Side-chain changes in an antibody Fv designed against ribosomal protein uL22

The starting design was an antibody Fv modeled against the large ribosomal subunit protein uL22 from the Microgenomates group. All structures and effects on binding were computed, and none has been tested by experiment.

Target sequence: MEIIAKSTFIRPTPRKLRLVADQIRGLGVAQAEAILKNLNKQGAKPLLMVLKQGIGNAVNNFKLNKDNLRIKQLEIGEGPRMKRTRFVSRGRVHQIQKRLSHIKMVLEEGEKNGTKS

Starting design, numbered sequentially along each chain: VH: QVQLVQSGAEVKKPGASVKVSCRASGYDFEYYDISWVRQAPGQGLEWMGWIHPYLDESDYSQKLQGRVTMTTDTSTNTVYMELRTLQSDDTAVYYCARLGNFNVEVTGYNPKAVWGQGTTVTVSS VL: DVVMTQSPLSLPVTLGQPASISCRSSQSVVDPFGDTELNWFQQGPGQSPRRLIYKVSNRDSGVPDRFSGSGSGTDFTLKISRVEAEDVGVYYCMQDYLTTSTFGGGTKVEIK

Heavy-chain CDR-H1 and CDR-H2 lay against a helical face of the target, with CDR-H2 also reaching target loop residue Arg11. CDR-H3 touched the helical face and formed backbone hydrogen bonds with the strand containing target Ile4, Lys6 and Thr8. The light-chain loops covered the strand surface around target Phe9 and His102. Each round altered the best design so far, called the parent.

Round 1 combined heavy-chain Tyr32Leu and Asp59Ser. Tyr32 had rested against target Gln53, and Asp59 had formed a salt bridge with target Arg11. With these changes, the predicted association seemed to deteriorate. The variant could not be placed reliably, so removal of the ring or the charge was only a possible cause.

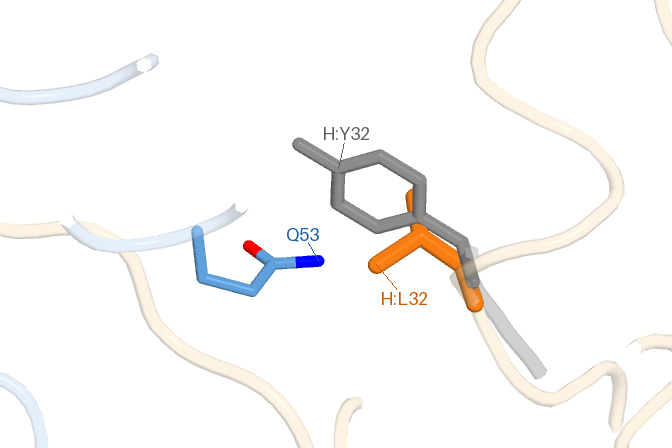
Heavy-chain Tyr32Leu, overlaid on the parent's pose near target Gln53, with the old side chain gray, the new one orange and the target blue. Here and below, any dashes link polar atoms that lie close in one sampled model; a bond that most other predictions lack is treated as absent in the text.

Round 2 paired heavy-chain Leu55Val and Gly108Leu. Leu55 had contacted target Lys45, Pro46 and Met49, while Gly108 had no stable contact. The predicted consequence was weakened binding. The pose was uncertain, but valine may have been too short, or replacing glycine may have strained CDR-H3.

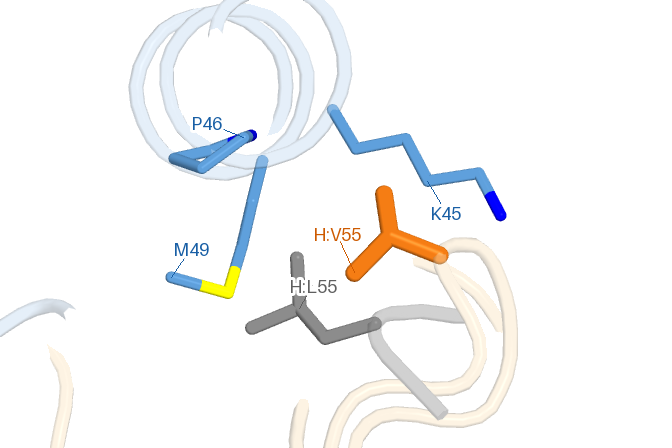
Heavy-chain Leu55Val beside target Lys45, Pro46 and Met49.

Round 3 introduced heavy-chain Thr107Ile. The threonine had lain against target Ile4, bonding to its backbone through both main chain and hydroxyl, and its main chain had also bonded to target Asn57. Given this change, the model expected diminished binding. No dependable pose emerged, although isoleucine's lack of a hydroxyl offered a plausible explanation.

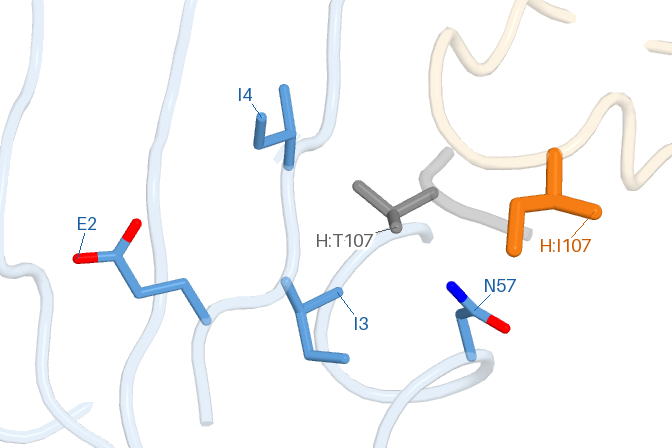
Heavy-chain Thr107Ile, overlaid on the parent's pose near target Glu2, Ile3, Ile4 and Asn57.

Round 4 combined heavy-chain Val104Met and light-chain Phe33His. Val104 had touched target Met49 and Gln53, and Phe33 had touched target Lys6, Thr8, His102 and Lys104. This variant roughly matched the parent in predicted binding and was not kept. Its contacts were unresolved, but retaining a nonpolar chain and a flat ring may have limited the effect.

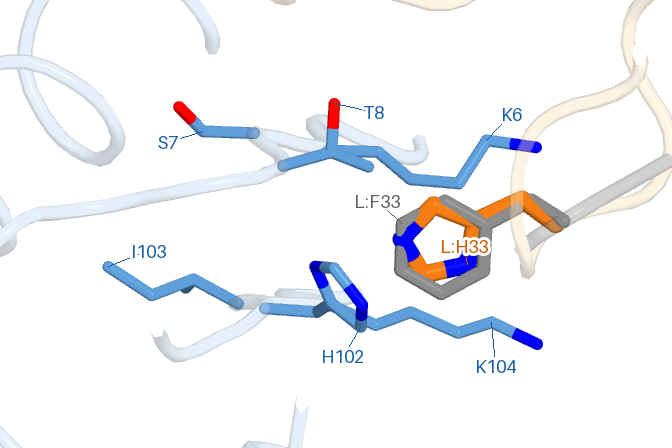
Light-chain Phe33His among target Lys6, Ser7, Thr8, His102, Ile103 and Lys104.

Round 5 tested heavy-chain Asp28Phe, at a position that had only grazed target Lys52. The variant was expected to bind less tightly. Its placement was unreliable, and so slight an original contact did not explain the result.

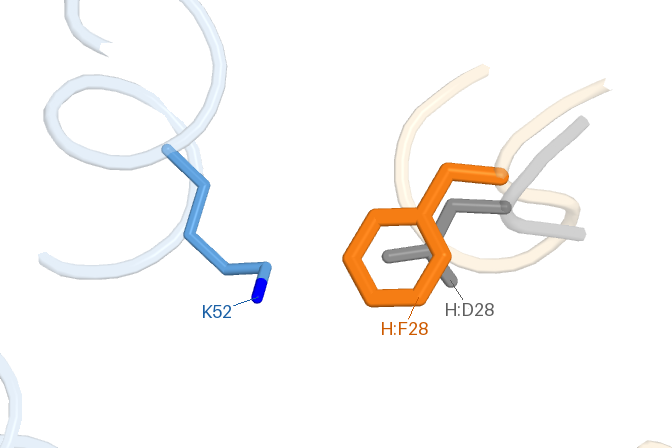
Heavy-chain Asp28Phe, overlaid on the parent's pose near target Lys52.

Round 6 paired heavy-chain Leu55Gln with light-chain Tyr97Met. Leu55 had sat against target Lys45, Pro46 and Met49, and Tyr97 against target Phe9. The modeled association appeared to worsen, with no trustworthy pose. Rounds 2 and 6 both fitted a preference for leucine on this largely nonpolar patch, though neither isolated it.

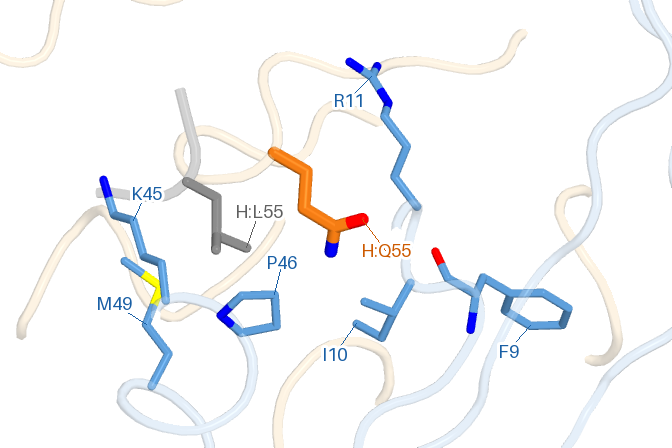
Heavy-chain Leu55Gln with target Phe9, Ile10, Arg11, Lys45, Pro46 and Met49.

Round 7 combined heavy-chain Glu57Gln and Asn103Gln. Glu57 had lain against target Arg11 in a salt bridge, while Asn103 had touched target Thr8 and formed backbone hydrogen bonds with target Ser7 and Thr8. The computed consequence was strengthened binding, and the variant became the parent. Gln57 had no stable contact here, Gln103 only brushed target Lys6, and light-chain Thr99 now met target Phe9. Since both changed positions lost contacts, the benefit may have come from the Fv settling differently.

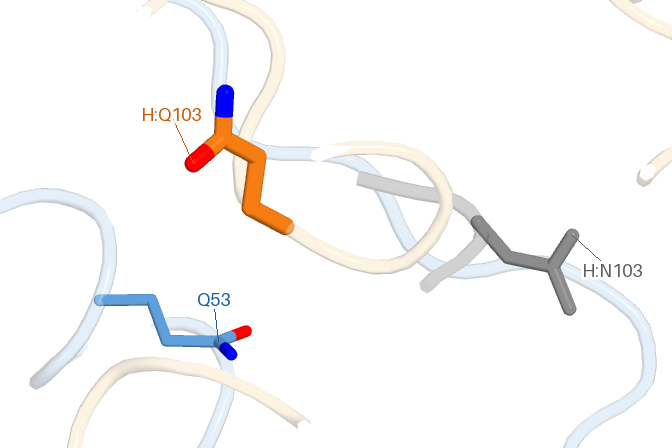
Heavy-chain Asn103Gln near target Gln53, with the earlier binder overlaid on the new pose.

Round 8 introduced light-chain Tyr97Phe and Thr99Val, at positions that had both contacted target Phe9. Given these changes, the model expected essentially unaltered binding, and the parent was retained. Val99 reached target Phe9, Met82 and Leu100, whereas Phe97 hardly met Phe9. Neighboring contacts also shifted, and the gains and losses may have canceled.

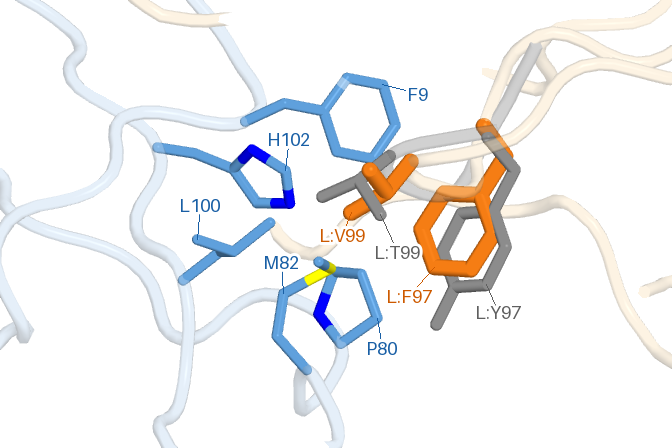
Light-chain Thr99Val and Tyr97Phe near target Phe9, Pro80, Met82, Leu100 and His102, with the parent overlaid on the new pose.

Round 9 combined heavy-chain Tyr31Asp and light-chain Asp96Asn. In the current parent, Tyr31 had leaned on target Gln53 and bonded to it through its backbone, while Asp96 had no persistent contact. This variant outperformed the parent in predicted binding and replaced it. Asp31 kept only the backbone bond, and Asn96 remained out of contact, so the contacts did not account for the gain.

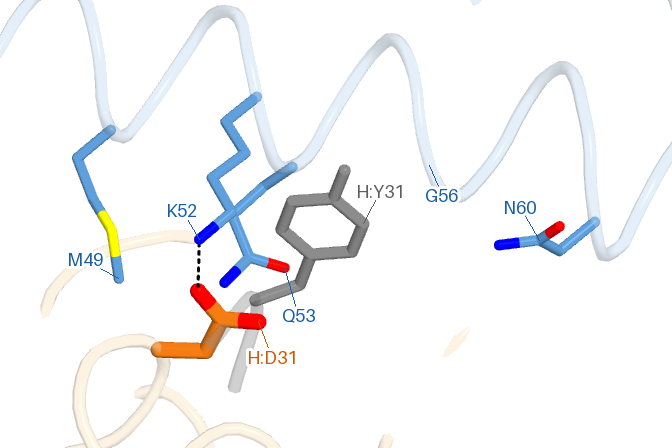
Heavy-chain Tyr31Asp near target Met49, Lys52, Gln53, Gly56 and Asn60.

Round 10 tested heavy-chain Val106Glu. The valine had nestled against target Ala5, Gln53 and Asn57, between strand and helix. The variant was expected to bind far less tightly. Glu106 held no stable contact, probably because a carboxylate is costly to bury in a site suited to a small nonpolar group.

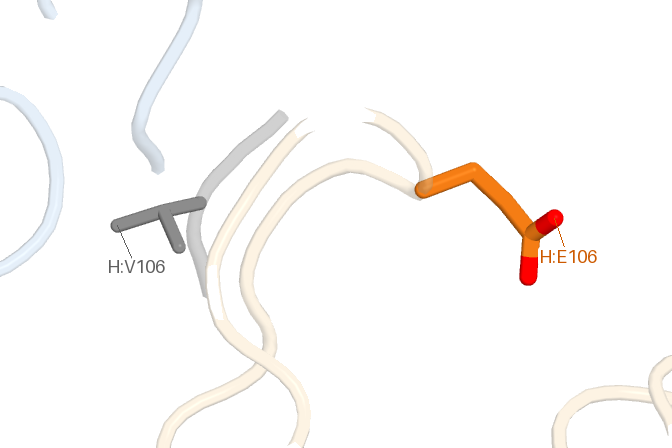
Heavy-chain Val106Glu, with the parent overlaid on the new pose and no target residue close enough to draw.

Round 11 introduced heavy-chain Ser58Glu, where the serine's backbone had bonded to target Arg11. The predicted association seemed to improve, and the change was carried forward. Glu58 kept that bond and added a salt bridge with Arg11, which also gained a bond from the backbone of heavy-chain Asp56. The long acidic side chain probably helped secure the arginine.

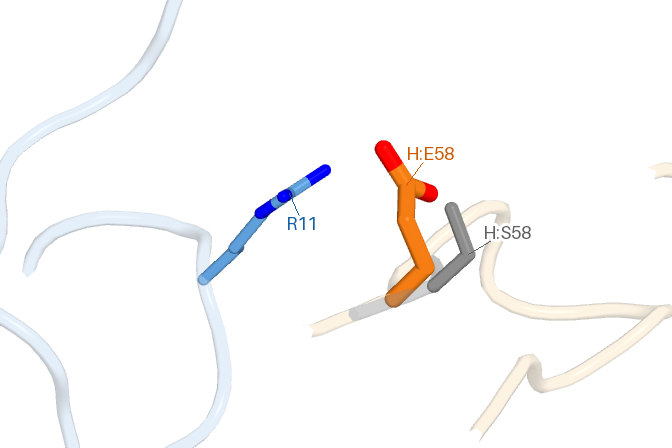
Heavy-chain Ser58Glu beside target Arg11.

Round 12 paired heavy-chain Asp31Tyr and Val104Leu. Asp31 had bonded through its backbone to target Gln53, and Val104 had contacted target Met49, Val50 and Gln53. The predicted consequence was weakened binding. Tyr31 kept the bond and lay against target Met49 and Gln53, but Leu104 moved to target Asn57. Heavy-chain Val106 lost target Gln53, and heavy-chain Thr107 lost its backbone pairing with target Ile4, suggesting that CDR-H3 had been displaced.

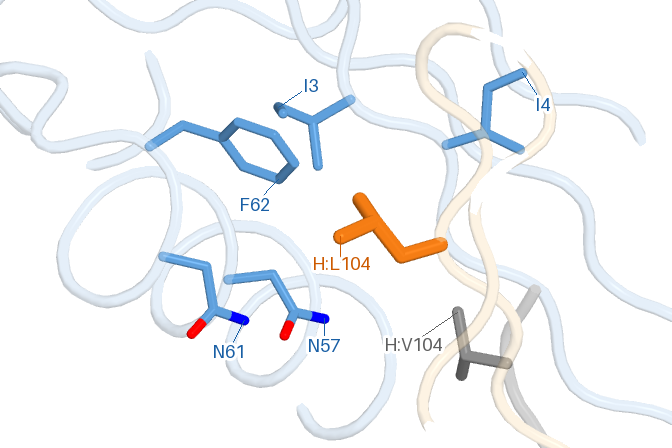
Heavy-chain Val104Leu near target Ile3, Ile4, Asn57, Asn61 and Phe62, with the parent overlaid on the new pose.

Round 13 made heavy-chain Asp31Tyr alone, again replacing the residue whose backbone bonded to target Gln53. The model expected binding to be about unaltered, and Asp31 stayed. Tyr31 traded that bond for contact with target Met49 and Gln53, while heavy-chain His52 lost target Met49 and light-chain Pro32 lost target Phe9. This tolerance implicated Val104Leu in round 12, perhaps through shape more than size, since methionine had been tolerated in round 4's pair. It also hinted that light-chain Asp96Asn had contributed in round 9.

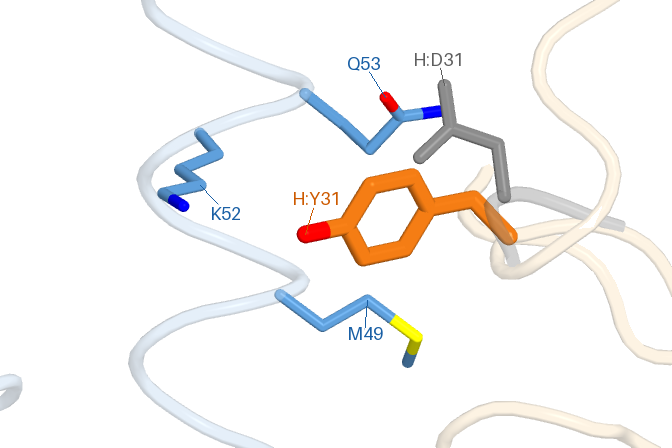
Heavy-chain Asp31Tyr near target Met49, Lys52 and Gln53.

Round 14 tested heavy-chain Tyr54Val. The tyrosine had covered target Lys45 and Met49 and bonded to Lys45 through its backbone. This variant fell far short of the parent in predicted binding. Val54 scarcely reached either residue, and heavy-chain Gln57 lost a bond it had by then formed with the target Phe9 backbone. A new salt bridge between heavy-chain Asp31 and target Lys52 did not compensate. Valine was probably too small to replace the ring.

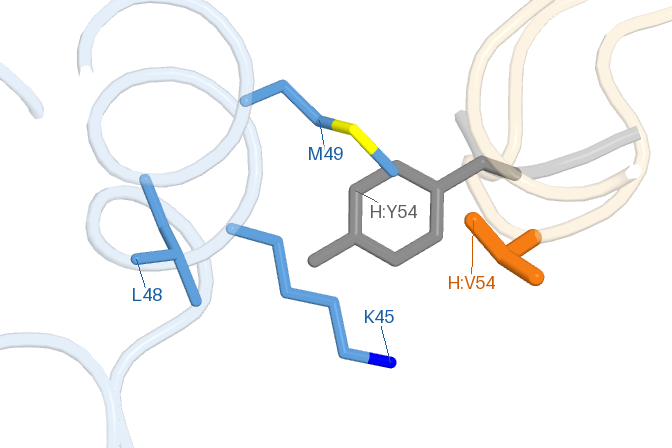
Heavy-chain Tyr54Val beside target Lys45, Leu48 and Met49.

The best design came from round 11 and carried heavy-chain Tyr31Asp, Glu57Gln, Ser58Glu and Asn103Gln with light-chain Asp96Asn. Its predicted binding was far better than that of the starting design, and its interface was modeled with moderate confidence.

Final design: VH: QVQLVQSGAEVKKPGASVKVSCRASGYDFEDYDISWVRQAPGQGLEWMGWIHPYLDQEDYSQKLQGRVTMTTDTSTNTVYMELRTLQSDDTAVYYCARLGNFQVEVTGYNPKAVWGQGTTVTVSS VL: DVVMTQSPLSLPVTLGQPASISCRSSQSVVDPFGDTELNWFQQGPGQSPRRLIYKVSNRDSGVPDRFSGSGSGTDFTLKISRVEAEDVGVYYCMQNYLTTSTFGGGTKVEIK

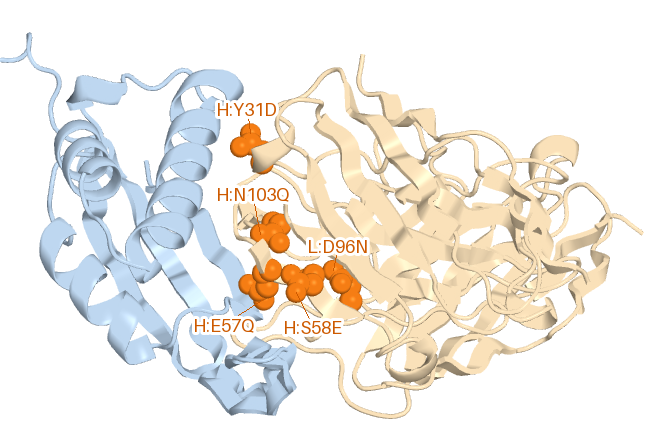
The final complex, with the target pale blue, the binder pale orange and side chains that differ from the start as orange spheres.

Overall, the predictions favored a large aromatic at heavy-chain 54 over target Lys45 and Met49, a compact nonpolar residue at heavy-chain 106, threonine at heavy-chain 107 against the target Ile4 backbone, and glutamate at heavy-chain 58 facing target Arg11. Less directly, they supported heavy-chain Leu55 and Val104 on the helical face. Light-chain Pro32, Phe33, Tyr97, Leu98 and Thr99 covered the strand surface, where the ring at 33 and the side chains at 97 and 99 tolerated conservative changes in pairs. Heavy-chain 31 accepted either aspartate or tyrosine. The predictions most strongly disfavored burying an acid at heavy-chain 106 or shrinking heavy-chain Tyr54, and also argued against heavy-chain Ile107, Phe28 and probably Leu104.